Interviewer: A glutamate sits on a strand of the target, an OmpA-like domain-containing protein from Mesorhizobium sp., with nanobody side chains gathered around it.

The target is: MYTLPKQGISCRQYEKRSPAQVALFFDSRSSVISPPVKRDLEKFANSIKDTRCNVELTALAAKEITGANAAKTNKDLAKQRIKAIMDIMTAIGIDSDRLIDTNVEYVGDKKPNTAKNRMATASLM

The starting nanobody is: QVQLVESGGGLVQAGGSLRLSCAASGSTSDIIRMGWYRQAPGKQRELVAAIVDDGSIDYADSVKGRFTLSRDNAKNTVYLQMNSLKPEDTAVYYCNVHTPLRYWGQGTQVTVSS

Folding the sequences together gives this model.
Amino acid sequence: MYTLPKQGISCRQYEKRSPAQVALFFDSRSSVISPPVKRDLEKFANSIKDTRCNVELTALAAKEITGANAAKTNKDLAKQRIKAIMDIMTAIGIDSDRLIDTNVEYVGDKKPNTAKNRMATASLM
Amino acid sequence: QVQLVESGGGLVQAGGSLRLSCAASGSTSDIIRMGWYRQAPGKQRELVAAIVDDGSIDYADSVKGRFTLSRDNAKNTVYLQMNSLKPEDTAVYYCNVHTPLRYWGQGTQVTVSS
Repeated sequence: MYTLPKQGISCRQYEKRSPAQVALFFDSRSSVISPPVKRDLEKFANSIKDTRCNVELTALAAKEITGANAAKTNKDLAKQRIKAIMDIMTAIGIDSDRLIDTNVEYVGDKKPNTAKNRMATASLM
Repeated sequence: QVQLVESGGGLVQAGGSLRLSCAASGSTSDIIRMGWYRQAPGKQRELVAAIVDDGSIDYADSVKGRFTLSRDNAKNTVYLQMNSLKPEDTAVYYCNVHTPLRYWGQGTQVTVSS
């Protein structure tokens, strides 16, 4: 799922309330970016390359892994997903200094391992 | 698509209180997480408080015990009660939803004078 910026948009005129962004979904307990997800991320990255805007990366931390250290382990999984996204975006040519505000957001324990909870977003800012 | 309208910001003396509200409209049934971020000049935007669709609430350590987030599901509205305000709480406060895409309000200024 993604939205792309309008052609010719600049960071000065960019509407930040509904930013151009991509939602990236993961398999359970995995930080591997699947081929369909990689294609969406590449399409987004190429579309924003010329904007020169910064990109916010956010990953959800949900209860995918259980056990005594589950909270830390699930947060670490979310951070691994952020790193995988950063690696692809920099390989496409997005300068690493544009990738800011990397965050892990808690989404609760009630519905672990749903596709909605296994996601990250990349968003122009 | 989701539109957010914030209100309740303003100028207040240290130790005072403010209540922010954020009303969501549009495709609100898909909201996973809704809450508040803030950004002071020259600083990164940071989480203040957010409520997840299971009812759990995530607070920043810096506001625990002073701020209370609540939600009116019938109105798709969240409220941030800010008590014992400090000058370091001065920032633009932004409402945010996650749906799985992210949407933001226009921001409301909170200024706490010493």

How should I read the results?

Designer: Structures and binding outcomes alike are computed predictions, with nothing measured. Numbering is sequential along each chain and follows no antibody scheme, making that glutamate E105.

Interviewer: Binder L101, in CDR3, rests against target M1, Q21 and A23. Would L101H give me a better predicted binder?

Designer: No, a far worse one, with no reliable placement on the target. Polar histidine probably suits this partly nonpolar patch less well than leucine.

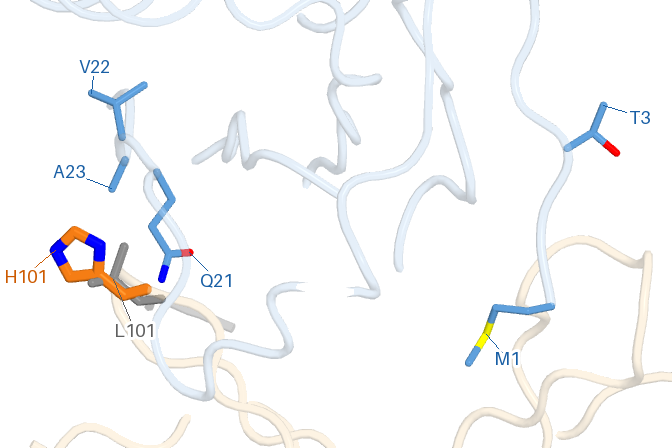
L101H near target M1, Q21 and A23, with the old side chain gray, the new one orange and target residues blue. Here and below, any dashes link polar atoms that lie close in one sampled model; the text follows the consensus of the predictions, so the two can differ.

Interviewer: Binder I32, in CDR1, grazes target V107 and K116. Does I32A damage the interface?

Designer: Yes, predicted binding suffers. Alanine makes no lasting target contact, so isoleucine's bulk may help through light packing or by supporting its loop.

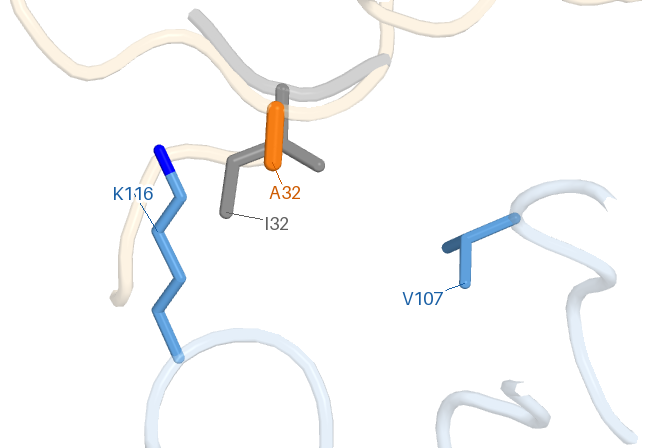
I32A beside target V107 and K116.

Interviewer: Binder R33, in CDR1, forms a salt bridge with target E105 and hydrogen-bonds to the Y106 backbone. Binder H98, in CDR3, touches target L60 and hydrogen-bonds to E105. Is R33I/H98A predicted to bind more tightly?

Designer: No, far more weakly, and the complex becomes uncertain. Removing polar partners of E105 is the likely cause, though I can't separate the substitutions.

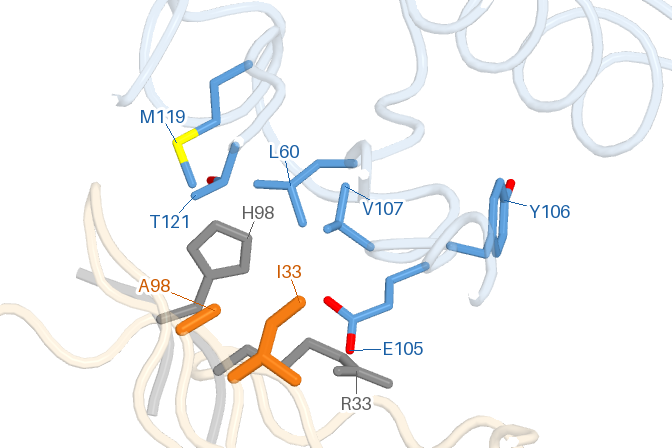
R33I/H98A with target L60, E105 and Y106.

Interviewer: Binder D54, in CDR2, brushes the target loop at G108, D109 and K110. How does D54E change predicted affinity?

Designer: It lowers it. Glutamate skims target V107 and K110. The framework gains contacts with target Y14, but binder R102 loses its packing against target T58. The charge is the same, so length may be the problem.

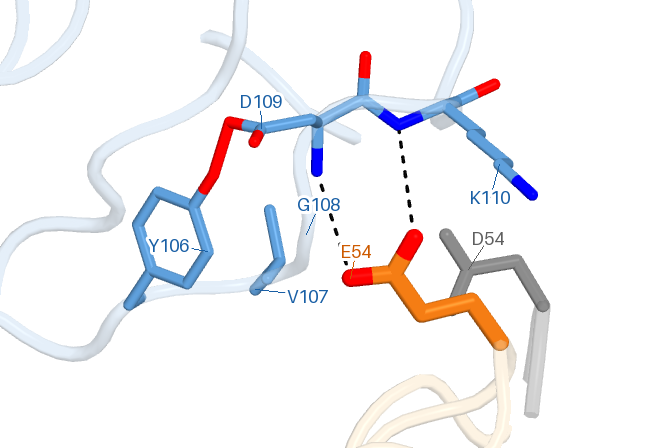
D54E alongside target V107, G108, D109 and K110.

Interviewer: With D54Y at that same loop, does binding go down?

Designer: Yes, sharply, in the prediction. Tyrosine reaches target P112 and binder I32 meets target K116, while binder H98 leaves target L60. The ring's bulk or the missing charge may disturb the fit.

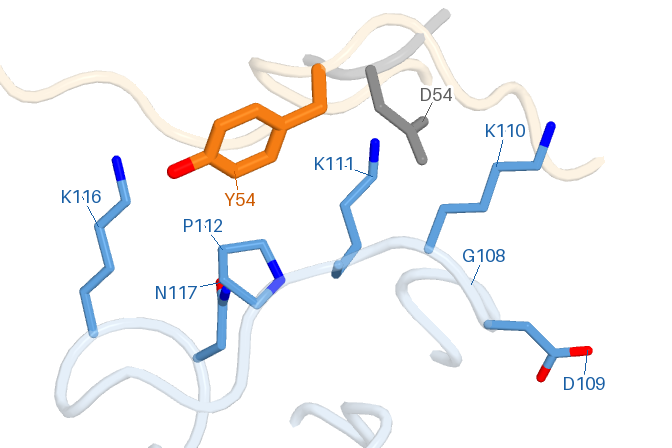
D54Y with target K110, P112 and K116.

Interviewer: Binder D53, in CDR2, has no stable target contact, while P100, in CDR3, lies against target M1. Would D53S/P100A be an improvement?

Designer: No, this mutant is predicted to be far worse. Serine grazes target K111, and alanine skims target A23, F25, M119 and T121. Binder R102 stops packing against T121. Losing proline may loosen CDR3, but either substitution could be responsible.

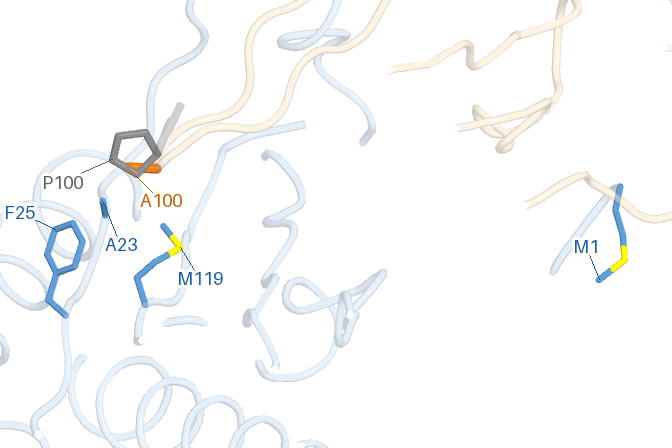
P100A near target M1, A23, F25 and M119.

Interviewer: Does D54E/P100L, changing the binder residues beside target K110 and M1, harm the interface?

Designer: Yes, predicted binding suffers greatly, and no dependable arrangement emerges. D54E alone costs less, which suggests that leucine adds to the damage.

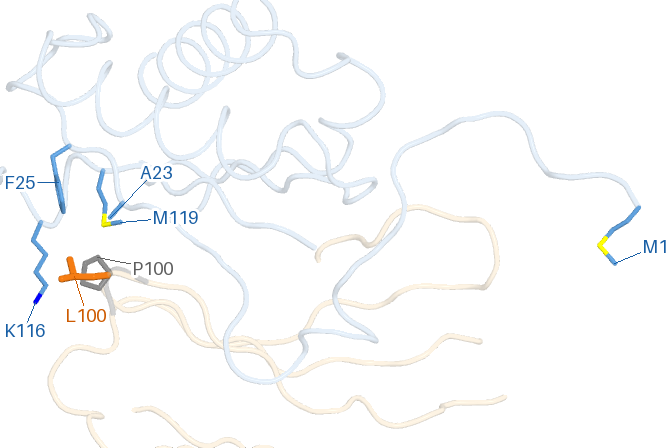
P100L with target M1, F25 and M119.

Interviewer: Binder R102, in CDR3, forms salt bridges with target E56 and E105, lies against T58 and T121, and hydrogen-bonds through its backbone to Q21. Is R102Q expected to bind more tightly?

Designer: No, far more weakly, with no trustworthy pose. Glutamine is shorter and neutral, so it presumably cannot bridge those glutamates.

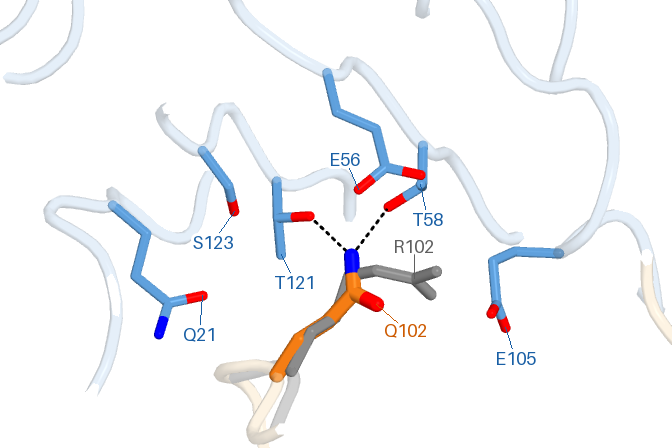
R102Q among target E56, T58, E105 and T121.

Interviewer: Binder P100 touches target M1, and Y103, also in CDR3, touches target S18. What does P100S/Y103E do to affinity?

Designer: Predicted affinity falls steeply. Serine only brushes the target around A23 and M119, and glutamate grazes Q21. Binder R102 gains a hydrogen bond to target T58, but binder W104 loses its backbone bond with target R17. Together the substitutions may unseat the end of CDR3.

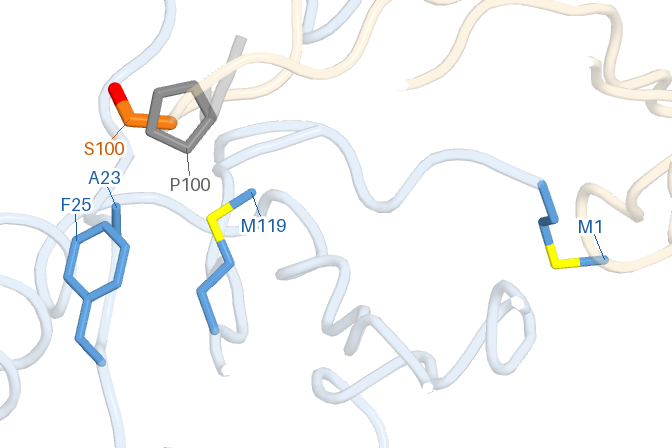
P100S beside target M1, A23, F25 and M119.

Interviewer: Binder I32 grazes target V107 and K116, and binder P100 touches target M1. After I32V/P100W, does binding go down?

Designer: Yes, predicted binding suffers badly, leaving no convincing complex. Tryptophan may crowd the site or reshape CDR3, but trimming I32 could also contribute.

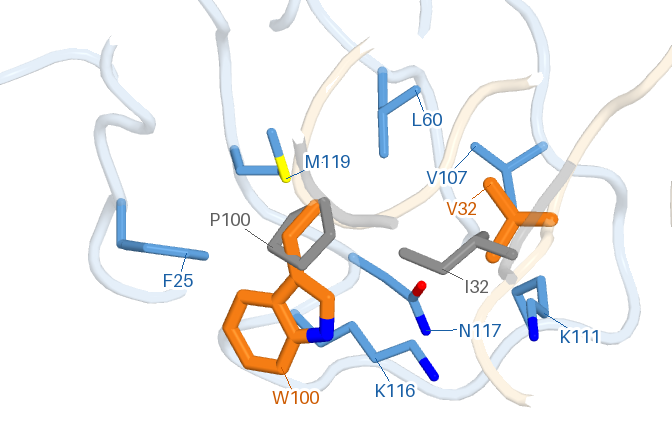
I32V/P100W with target F25, V107, K116 and M119.

Interviewer: P100S/L101M replaces the binder pair covering target M1, Q21 and A23. Would it give me a better binder?

Designer: No, a far worse one is predicted. Methionine keeps only the packing against Q21, and serine makes glancing contacts. Binder Y103 and W104 lose their hold on target S18 and R17. Every mutant lacking P100 fares badly, hinting that its rigidity matters, though none changes it alone.

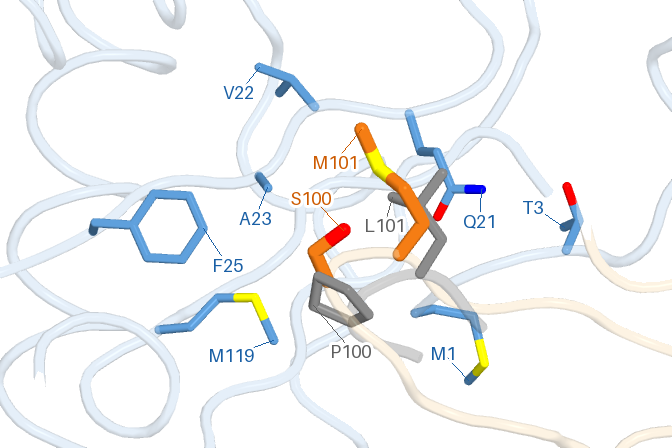
P100S/L101M with target M1, Q21 and A23.

Interviewer: Returning to binder D54, at the edge of target G108, D109 and K110, does D54S harm the interface?

Designer: Yes, the prediction is far worse. Serine just reaches K110, and the nanobody shifts. Binder Y37 trades target E105 for E56, and binder R45 loses its salt bridge to E56. Taken with glutamate and tyrosine, this suggests that both short length and negative charge matter here.

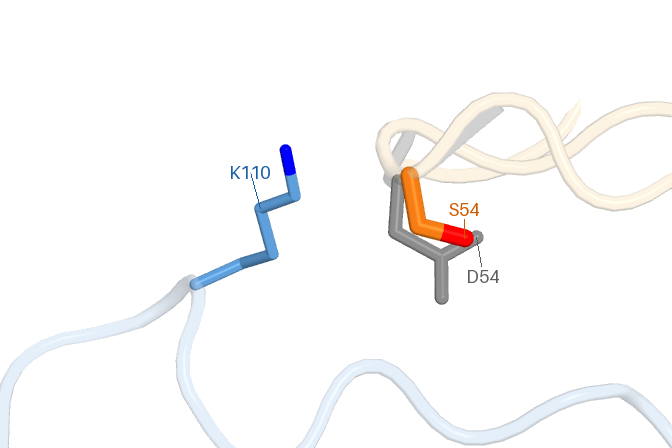
D54S near target K110, with the old binder laid onto the new pose.

Interviewer: Binder V52, in CDR2, sits against target V107. Does the V52A mutant bind more tightly?

Designer: Yes, it is predicted to, and this becomes the best design so far. Alanine still touches V107, and binder D54 gains a hydrogen bond to the target K110 backbone. The smaller side chain may let CDR2 settle closer.

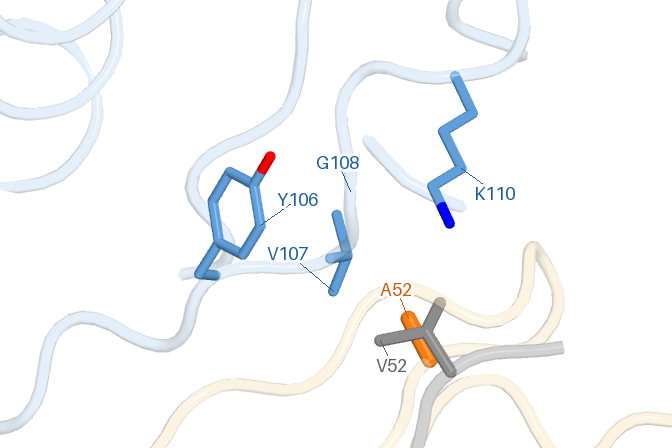
V52A with target V107, G108 and K110.

Interviewer: Binder S29, in CDR1, has no persistent target contact, while H98 meets target L60 and E105. With V52A kept, what does S29F/H98R do to affinity?

Designer: It raises predicted affinity, and both substitutions carry forward. Arginine keeps the L60 packing, forms a salt bridge with E105 and hydrogen-bonds to target T121. Binder Y37 loses its bond to E105, and R102 its packing against T121. Phenylalanine makes no regular contact, so arginine is the likelier contributor, though neither is tested alone.

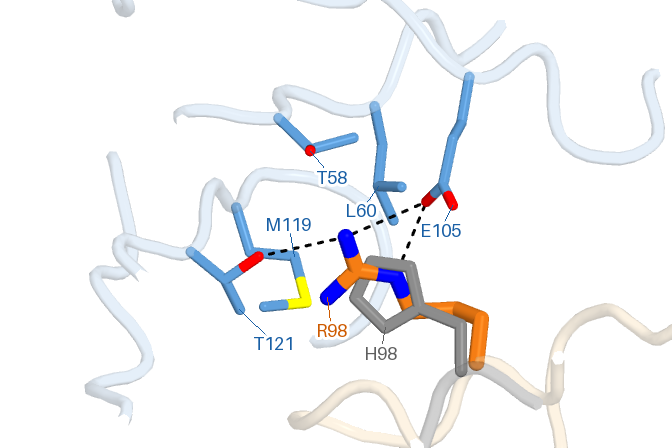
H98R among target L60, E105 and T121.

Interviewer: Binder M34, in CDR1, has no consistent target contact, and T99, in CDR3, grazes target M119. After adding M34R/T99M, does binding drop?

Designer: Yes, a large drop is predicted. Neither new residue engages the target steadily. Binder D30 replaces D53 as the partner of target K116, and framework contacts with target Y14 appear, but hydrogen bonds to target S18 and K110 vanish. Position 34 usually faces a nanobody's core, where a charge could distort the loops, though either substitution may be at fault.

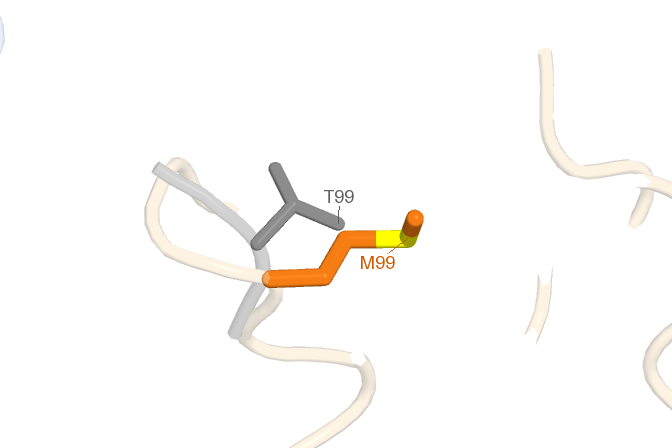
T99M, with no target residue close enough to be drawn.

Interviewer: Binder R98 now meets target L60, E105 and T121. Would R98W make a better binder?

Designer: No, predicted binding falls a long way. Tryptophan lies against target T58, L60, E105, M119 and T121, but offers no salt bridge. Binder I32 and A52 leave target V107, and D54 leaves target G108. The added packing apparently cannot repay the lost charge and disturbed fit.

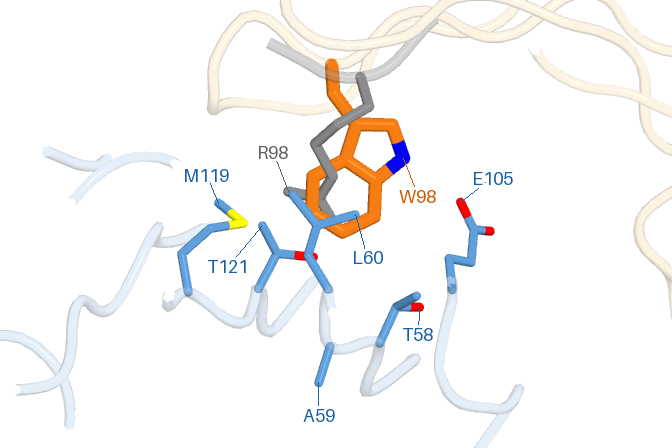
R98W with target T58, L60, E105, M119 and T121.

Interviewer: Binder S56, in CDR2, lightly touches target G108 and D109. Does S56T damage the interface?

Designer: No, it is predicted to be about equivalent to the best design so far, and serine stays. Threonine hydrogen-bonds to the target D109 backbone, and the contacts don't explain why that brings no gain.

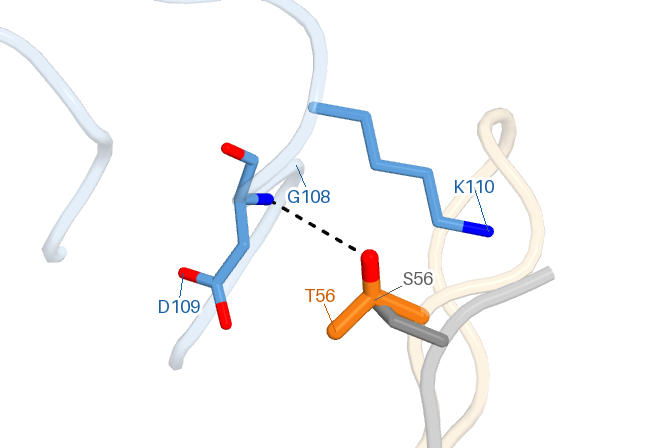
S56T beside target G108, D109 and K110.

Interviewer: Which design is best overall?

Designer: S29F/V52A/H98R, predicted to bind far better than the start, with a confidently modelled interface. Its sequence is: QVQLVESGGGLVQAGGSLRLSCAASGSTFDIIRMGWYRQAPGKQRELVAAIADDGSIDYADSVKGRFTLSRDNAKNTVYLQMNSLKPEDTAVYYCNVRTPLRYWGQGTQVTVSS

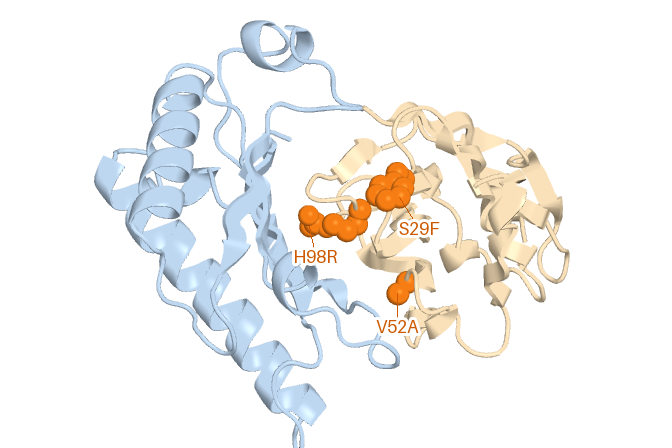
The final complex, with the target pale blue, the binder pale orange and side chains that differ from the start as orange spheres.

Interviewer: What does this target want from a binder?

Designer: The predictions favor arginines facing its acidic strands: binder R33, R98 and R102 around target E105, and binder R45 and R102 at target E56. In CDR3 they favor leucine at 101 and probably proline at 100, with Y103 and framework W104 seated against target S18 and R17. Near target V107 and the loop beyond it, they prefer isoleucine at binder position 32, a small alanine at 52 and a short, acidic aspartate at 54. They argue against removing the charge at 102, putting histidine at 101 or exchanging the salt bridge at 98 for aromatic bulk.